# Shaping an antibody against a bacterial EthD domain

The target was a bacterial EthD domain-containing protein, with this sequence: MARALFLVLSNPADGRDDEYNKWYDEVHIRDVCEVPGVVSAQRYQVRPDVPPADVLPADGEAGDGRLPQRHLAVYELDDDPAKVFGEFITRVGDGRLPLSDTLDMSSVVMSVWEPGARWPA

The starting binder was an antibody Fv, a pair of heavy and light variable domains: VH: QVQLQESGGDLVKPGGSLRLSCAASGFFNIDGSMNWVRQAPGKGLEWLSSIGILKGKKNYADSVKGRFTISRDNAKNSLYLQMNSLRAEDTAVYYCARSKSSDPKRAALHYWGQGTLVTVSS VL: QSALTQPPSASGSPGQSVTISCTGTSSDIGDYNSVSWYQQHPGKAPKLMIYEFNKRRSGVPDRFSGSKSGNTASLTVSGLQAEDEADYFCSSVASSGRIVFGGGTKLTVL

The two are predicted to dock like this:
Amino acid sequence: MARALFLVLSNPADGRDDEYNKWYDEVHIRDVCEVPGVVSAQRYQVRPDVPPADVLPADGEAGDGRLPQRHLAVYELDDDPAKVFGEFITRVGDGRLPLSDTLDMSSVVMSVWEPGARWPA
Amino acid sequence: QVQLQESGGDLVKPGGSLRLSCAASGFFNIDGSMNWVRQAPGKGLEWLSSIGILKGKKNYADSVKGRFTISRDNAKNSLYLQMNSLRAEDTAVYYCARSKSSDPKRAALHYWGQGTLVTVSS
Amino acid sequence: QSALTQPPSASGSPGQSVTISCTGTSSDIGDYNSVSWYQQHPGKAPKLMIYEFNKRRSGVPDRFSGSKSGNTASLTVSGLQAEDEADYFCSSVASSGRIVFGGGTKLTVL
Repeated sequence: MARALFLVLSNPADGRDDEYNKWYDEVHIRDVCEVPGVVSAQRYQVRPDVPPADVLPADGEAGDGRLPQRHLAVYELDDDPAKVFGEFITRVGDGRLPLSDTLDMSSVVMSVWEPGARWPA
Repeated sequence: QVQLQESGGDLVKPGGSLRLSCAASGFFNIDGSMNWVRQAPGKGLEWLSSIGILKGKKNYADSVKGRFTISRDNAKNSLYLQMNSLRAEDTAVYYCARSKSSDPKRAALHYWGQGTLVTVSS
Repeated sequence: QSALTQPPSASGSPGQSVTISCTGTSSDIGDYNSVSWYQQHPGKAPKLMIYEFNKRRSGVPDRFSGSKSGNTASLTVSGLQAEDEADYFCSSVASSGRIVFGGGTKLTVL
């Protein structure tokens, strides 16, 4: 059965990249997976060289289409996404899921995705 | 994109109680606060209360402190205002509004609902 | 309740410029609080136009601009158009997150 996904885009605070990635890899994704209904985590990093900048429209009116965040965390969920997300926020807010000051909070964008069609089936 | 929709406005008698709701949809940032702002007929805007989205810090205007209680339900992405001991001067359109940042210097109200009317009359 | 003072009304002809003032104490405007400006048409919710003194919200025409000097913030509307006729409210934010609104200015386009 395909699972819903919880996606988190974020950046490190300026000059704190190594600390941010170490905390994220060694602590944070495990803490998030302790939230009931979160079953796995996979981190991704942007490839700014793909597509190459020289194949984009020169005028830039449509924007470059690139997200300002360089890091993505993908969490698979096996329970109601609203319930899981609410518990995640509650644990962050009450300190059970502490966030590092190496995370730029203003960069954080979160979304939930429900599965659709799959190929191959 | 955030959308806010208030509900629960009604006609109530003085001394009565009413609970307003604000449903929020859309995700973008977890920083910021949810707010209640009211506007009496023909009058200006009056900020009433706020609750921080992440840490839940609550603030109240002196005019409603002790009578109104703000709360959130994270799973429902909903904001509430419990209004007790209602008075005629509480008659207003009540707006739900959201800031993007918990930083006081960046806490402008970027998103507003359309409002719900509360009438307090004998 | 409100410590922010706005003129109750302002007016101008199409194409002219109008400036609306918002005056408070140094604790409201001068030293640490940002100022925002909201537009409200009759029967509609307020709409954020300007935040942090001079930043335009996405989609707001550049004929709307904000500034500050001392304890006074100003909203300037240039090239007045009929749709600019509305109520305008300033606000500031205390360090605790409490919000204060000015009394509002009714802008009439003649």

The site spanned helical residues including F85, I89, V92, M105 and S106, loop residues L99 and V108, and a strand from V109 to S111. Numbering is sequential along each chain. Antibody residues are marked heavy or light, and all others belong to the target.

All structures and binding outcomes were computed, so they describe predicted interface quality without experimental support. Each mutant was built from and compared with the baseline, the best design so far.

## Mutant 1

The heavy chain changed N to H at position 29, I to L at 30 and S to T at 101. The starting antibody had no reliable pose from which to read contacts. Predicted binding was far stronger, and this became the baseline.

Heavy L30 nestled against M105, V108 and M110 and formed a backbone hydrogen bond with V108. Heavy H29 rested on V109, while heavy T101 grazed S106. Leucine plausibly suited the hydrophobic patch, although no mutation was tested alone.

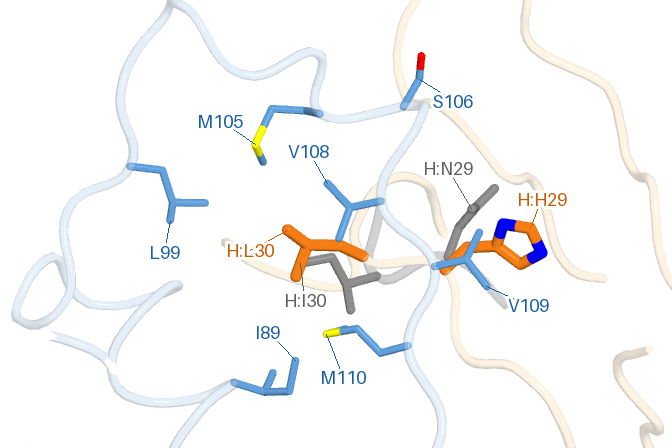
Heavy I30 to L and N29 to H, old side chains gray and new ones orange, with target M105, V108, V109 and M110 in blue. Here and below, any dashes link polar atoms that lie close in one sampled model; the text goes by what most predictions agree on, which may be fewer bonds.

## Mutant 2

The mutations were F to E at heavy position 28 and L to V at heavy 30. Heavy F28 had contacted F85, I89 and M110, pairing its backbone with that of M110. Heavy L30 had covered the adjoining patch.

Predicted affinity was much lower, and no reliable pose remained. Placing a charge among hydrophobic residues while shortening the leucine probably undermined the packing.

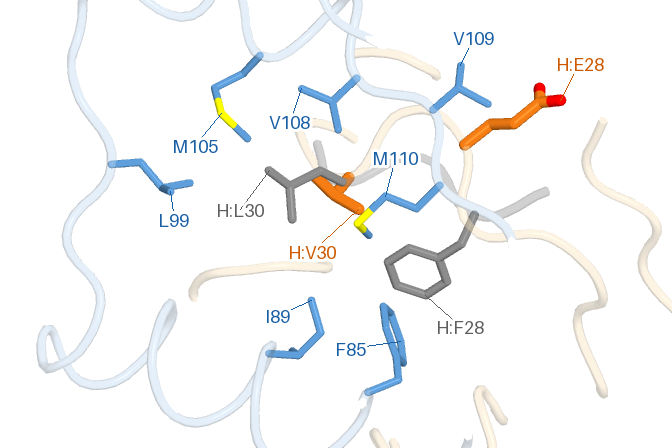
Heavy F28 to E and L30 to V, near target F85, I89 and M110.

## Mutant 3

The heavy chain took F to Q at position 28, H to G at 29, L to I at 30 and G to E at 52. The first three had lain along V108 to M110; the glycine had no lasting contact.

Predicted binding was far weaker, with the antibody's placement uncertain. Losing the phenyl ring and making the loop more flexible may both have contributed.

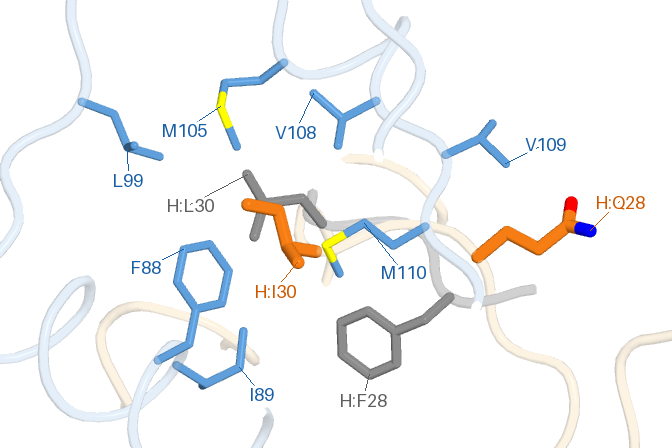
Heavy F28 to Q and L30 to I, near target I89, V108 and M110.

## Mutant 4

Here L to N at heavy position 30 accompanied D to W at heavy 31. Both old residues had touched M105.

The pair was predicted to diminish binding sharply, leaving no dependable pose. Polar asparagine was probably a poor match for the leucine's patch, though tryptophan's bulk could also have interfered.

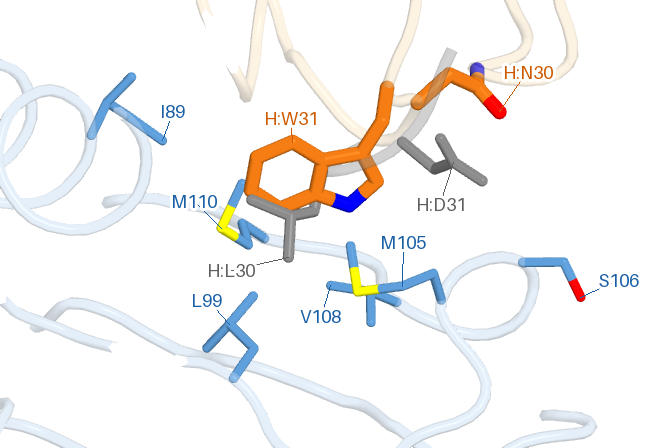
Heavy L30 to N and D31 to W, beside target M105, S106 and V108.

## Mutant 5

This mutant combined F to W at heavy position 28 with T to N at heavy 101. The phenylalanine had met F85, I89 and M110, and the threonine had brushed S106. Predicted affinity was about the same, so the baseline stayed.

Heavy W28 kept F85, M110 and the backbone bond, but not I89, and heavy N101 still brushed S106. Heavy F27 reached W113 and light S58 settled against E61, while heavy H29 left V109 and heavy R106 lost its hydrogen bond to S106. Another large aromatic apparently could serve at heavy 28.

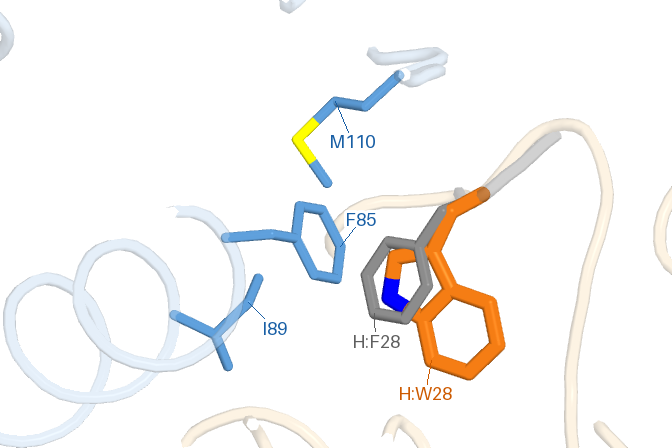
Heavy F28 to W, with target F85, I89 and M110.

## Mutant 6

The heavy mutations were F to E at position 28, H to D at 29 and R to N at 106. The old residues had, respectively, contacted the F85 patch, leaned on V109 and hydrogen-bonded to S106.

Predicted binding was much weaker, and no convincing pose emerged. Adjacent acids were probably costly to bury against this nonpolar surface.

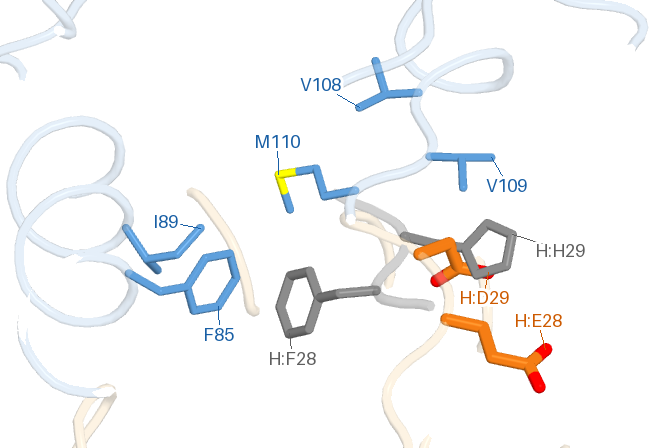
Heavy F28 to E and H29 to D, near target F85, V109 and M110.

## Mutant 7

The heavy chain changed L to F at position 30, D to M at 31 and L to G at 54. The first two had shared M105, and heavy L54 had rested on V92.

These mutations were predicted to weaken binding greatly, and the pose became uncertain. Crowding at heavy 30, together with removal of the side chain facing V92, was one possible cause.

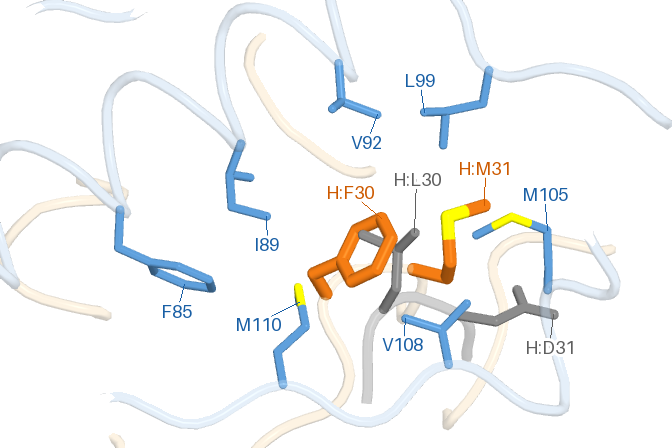
Heavy L30 to F and D31 to M, near target V92, M105 and V108.

## Mutant 8

The mutations were F to Y at heavy position 27, D to M at heavy 31 and R to G at light 57. Heavy F27 had touched V109 and S111, heavy D31 had touched M105, and light R57 had no regular partner. Predicted binding was essentially unchanged, and the baseline was kept.

Both new heavy residues preserved those contacts, suggesting some tolerance at these positions. The bond from heavy R106 to S106 again disappeared without evident cost.

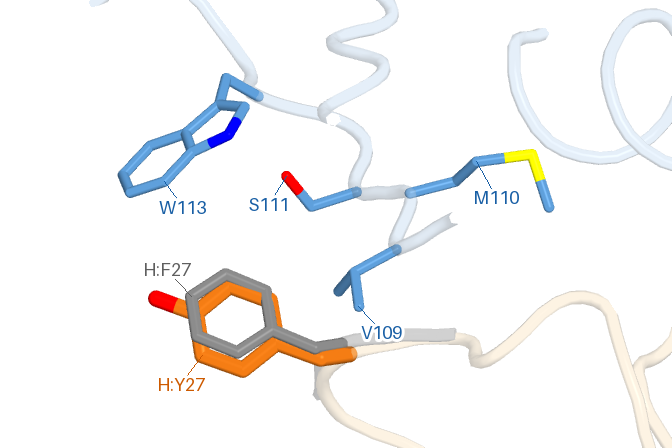
Heavy F27 to Y, beside target V109, S111 and W113.

## Mutant 9

Next came F to H at heavy position 28 and L to I at heavy 30, whose old side chains had both pressed against M110.

Predicted affinity was far lower, with no trustworthy pose. Histidine's smaller, more polar ring or isoleucine's branching near the backbone may have spoiled the fit.

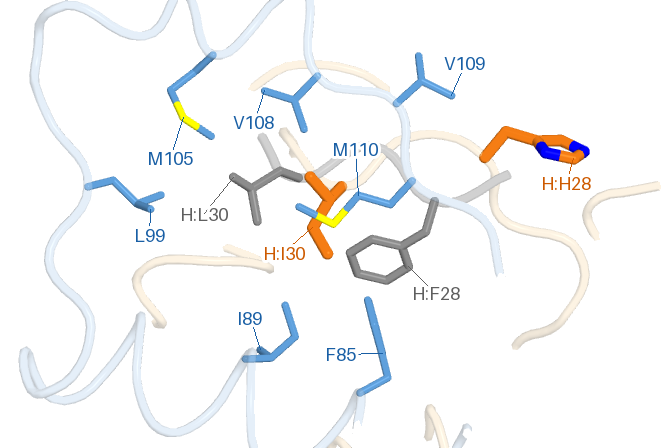
Heavy F28 to H and L30 to I, near target F85, M105 and M110.

## Mutant 10

This mutant carried L to F at heavy position 30, I to L at heavy 53 and Y to R at light 51. Heavy L30 had occupied the M105 patch, heavy I53 had grazed I89, and light Y51, in the framework, had hydrogen-bonded to E61. Predicted binding was weaker.

Heavy F30 kept the leucine's contacts and added I89, V92 and L99, while heavy L53 still grazed I89. Light R51 made no lasting contact. The lost E61 bond, or strain from the larger ring, may have outweighed the extra packing.

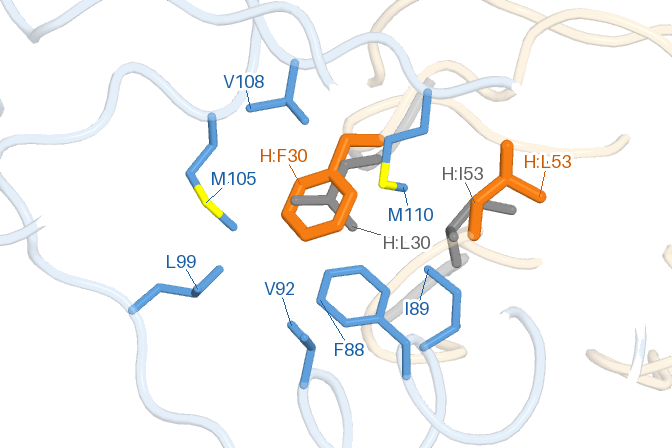
Heavy L30 to F and I53 to L, with target I89, V92, L99 and M105.

## Mutant 11

K to S at heavy position 55 joined three light mutations: Y to E at 51, R to W at 57 and S to R at 58. Heavy K55 had hydrogen-bonded to the G93 backbone, and light Y51 to E61. Light S58 had skimmed E61 to G63, while light R57 had no steady partner.

The combination was predicted to diminish binding. None of the new residues engaged the target consistently, so the lost hydrogen bonds were a likely cause.

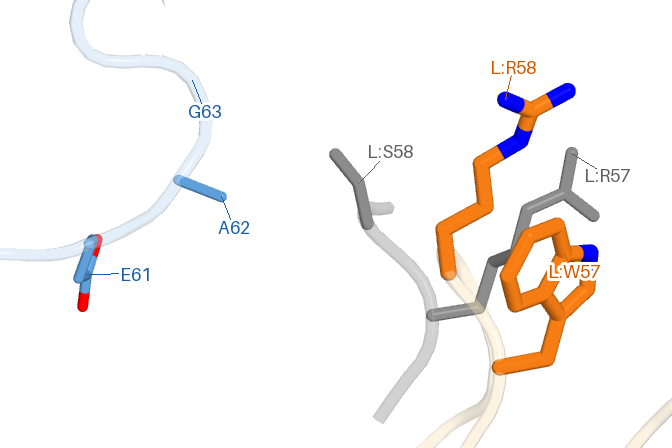
Light R57 to W and S58 to R, near target E61, A62 and G63.

## Mutant 12

The heavy chain took F to Y at position 27, F to L at 28, L to R at 30 and L to F at 54. The first three had lined the stretch from V108 to S111, and heavy L54 had met V92.

Predicted binding was far weaker, and the antibody could not be placed reliably. Arginine's charge in the hydrophobic patch was one suspect among several.

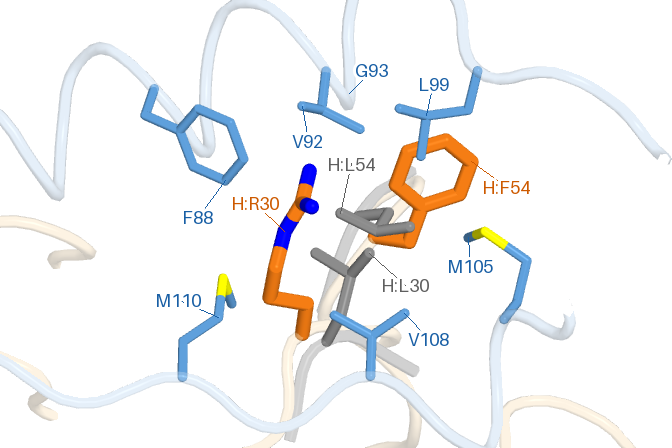
Heavy L30 to R and L54 to F, overlaid on the baseline pose near target V92, M105 and M110.

## Mutant 13

The heavy mutations were D to M at position 31, L to M at 54 and K to Y at 100. The old residues had touched M105, V92 and, faintly, S106, respectively.

Predicted affinity was much lower, without a dependable pose. Methionine at heavy 31 had been tolerated in mutant 8, which pointed toward the other mutations or their combination.

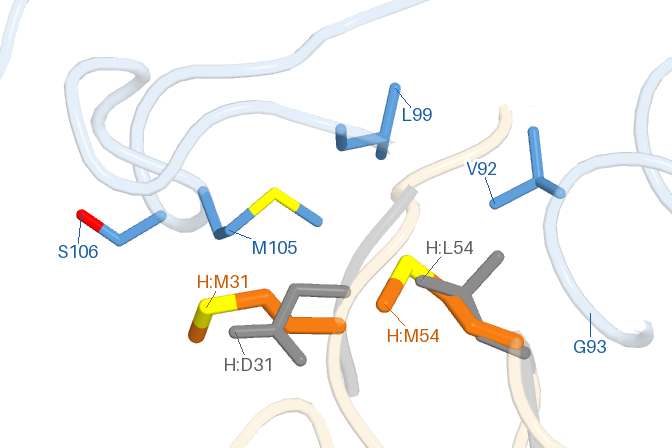
Heavy D31 to M and L54 to M, near target V92, M105 and S106.

## Mutant 14

Here L to I at heavy position 54 came with R to E at light 57. The leucine had rested on V92, and the arginine had no persistent contact. The pair was predicted to boost binding and was carried forward as the baseline.

Heavy I54 touched M105 as well as V92, whereas light E57 remained unengaged. Isoleucine's shape may have bridged the two hydrophobic residues, though the charge reversal could have helped indirectly.

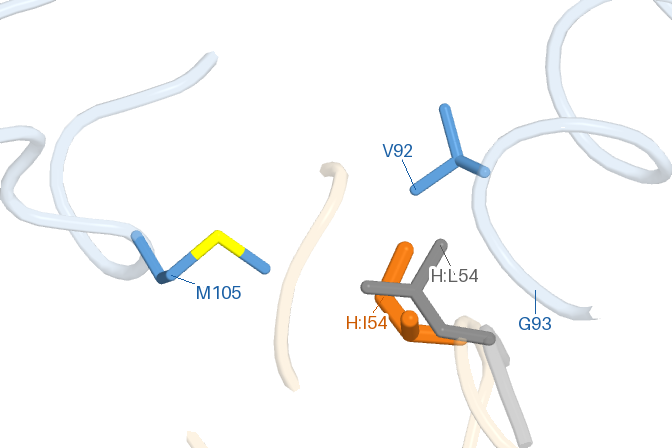
Heavy L54 to I, with target V92, G93 and M105.

## Mutant 15

The heavy chain changed D to L at position 31 and T to Q at 101. In the new baseline, both old residues had hydrogen-bonded to S106, and heavy D31 had also lain against M105 and S106. Predicted affinity was lower.

Heavy L31 kept the packing and heavy Q101 only brushed S106. Both hydrogen bonds vanished, as did the one from heavy R106, although heavy F27 gained W113. Stripping S106 of these polar partners together probably accounted for the decline.

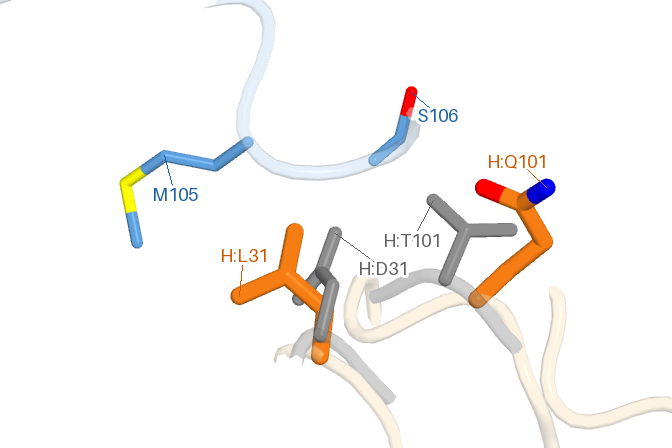
Heavy D31 to L and T101 to Q, beside target M105 and S106.

## Mutant 16

The heavy mutations were F to N at position 27, G to A at 32, G to K at 52 and A to L at 107. Only heavy F27 had made steady contact, with V109 and S111. The set was predicted to strengthen binding and became the baseline.

Heavy N27 retained only V109, and the other new residues had no regular partners. Elsewhere, heavy L30 reached V92, heavy I53 settled onto I89, and heavy K55 formed a backbone-to-backbone hydrogen bond with G93. The mutations may have acted indirectly by adjusting the loops.

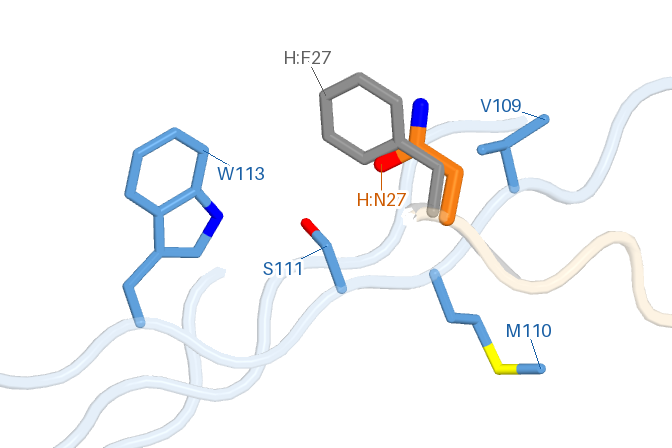
Heavy F27 to N, beside target V109, S111 and W113.

## What the predictions favored

Mutant 16 was the best design overall, combining its mutations with those of mutants 1 and 14. It had a confidently modelled interface and far stronger predicted binding than the start.

Its sequence was: VH: QVQLQESGGDLVKPGGSLRLSCAASGNFHLDASMNWVRQAPGKGLEWLSSIKIIKGKKNYADSVKGRFTISRDNAKNSLYLQMNSLRAEDTAVYYCARSKTSDPKRLALHYWGQGTLVTVSS VL: QSALTQPPSASGSPGQSVTISCTGTSSDIGDYNSVSWYQQHPGKAPKLMIYEFNKRESGVPDRFSGSKSGNTASLTVSGLQAEDEADYFCSSVASSGRIVFGGGTKLTVL

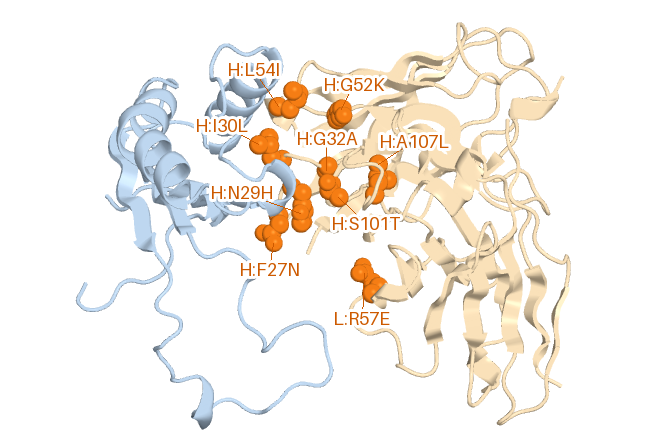
The whole final complex, target pale blue and binder pale orange, with side chains that differ from the start as orange spheres.

The predictions favored a first heavy loop that bonded to the backbone of V108 and M110 while covering the neighboring hydrophobic surface. That meant a large aromatic, phenylalanine or tryptophan, at heavy 28 and leucine at heavy 30. Heavy 27 and 31 accepted more variety.

The second heavy loop extended the interface, with isoleucines at 53 and 54 against I89, V92 and M105, and heavy K55 bonding to G93. Polar support came from framework residue heavy N74, bonded to T90, and heavy R106, bonded to S106.

Because mutations always came in groups, the cautions remained inferences. The predictions favored keeping light Y51 and side chains able to hydrogen-bond near S106. They disfavored charged or smaller residues at heavy 28, every tested replacement for heavy L30, and glycine, methionine or phenylalanine at heavy 54.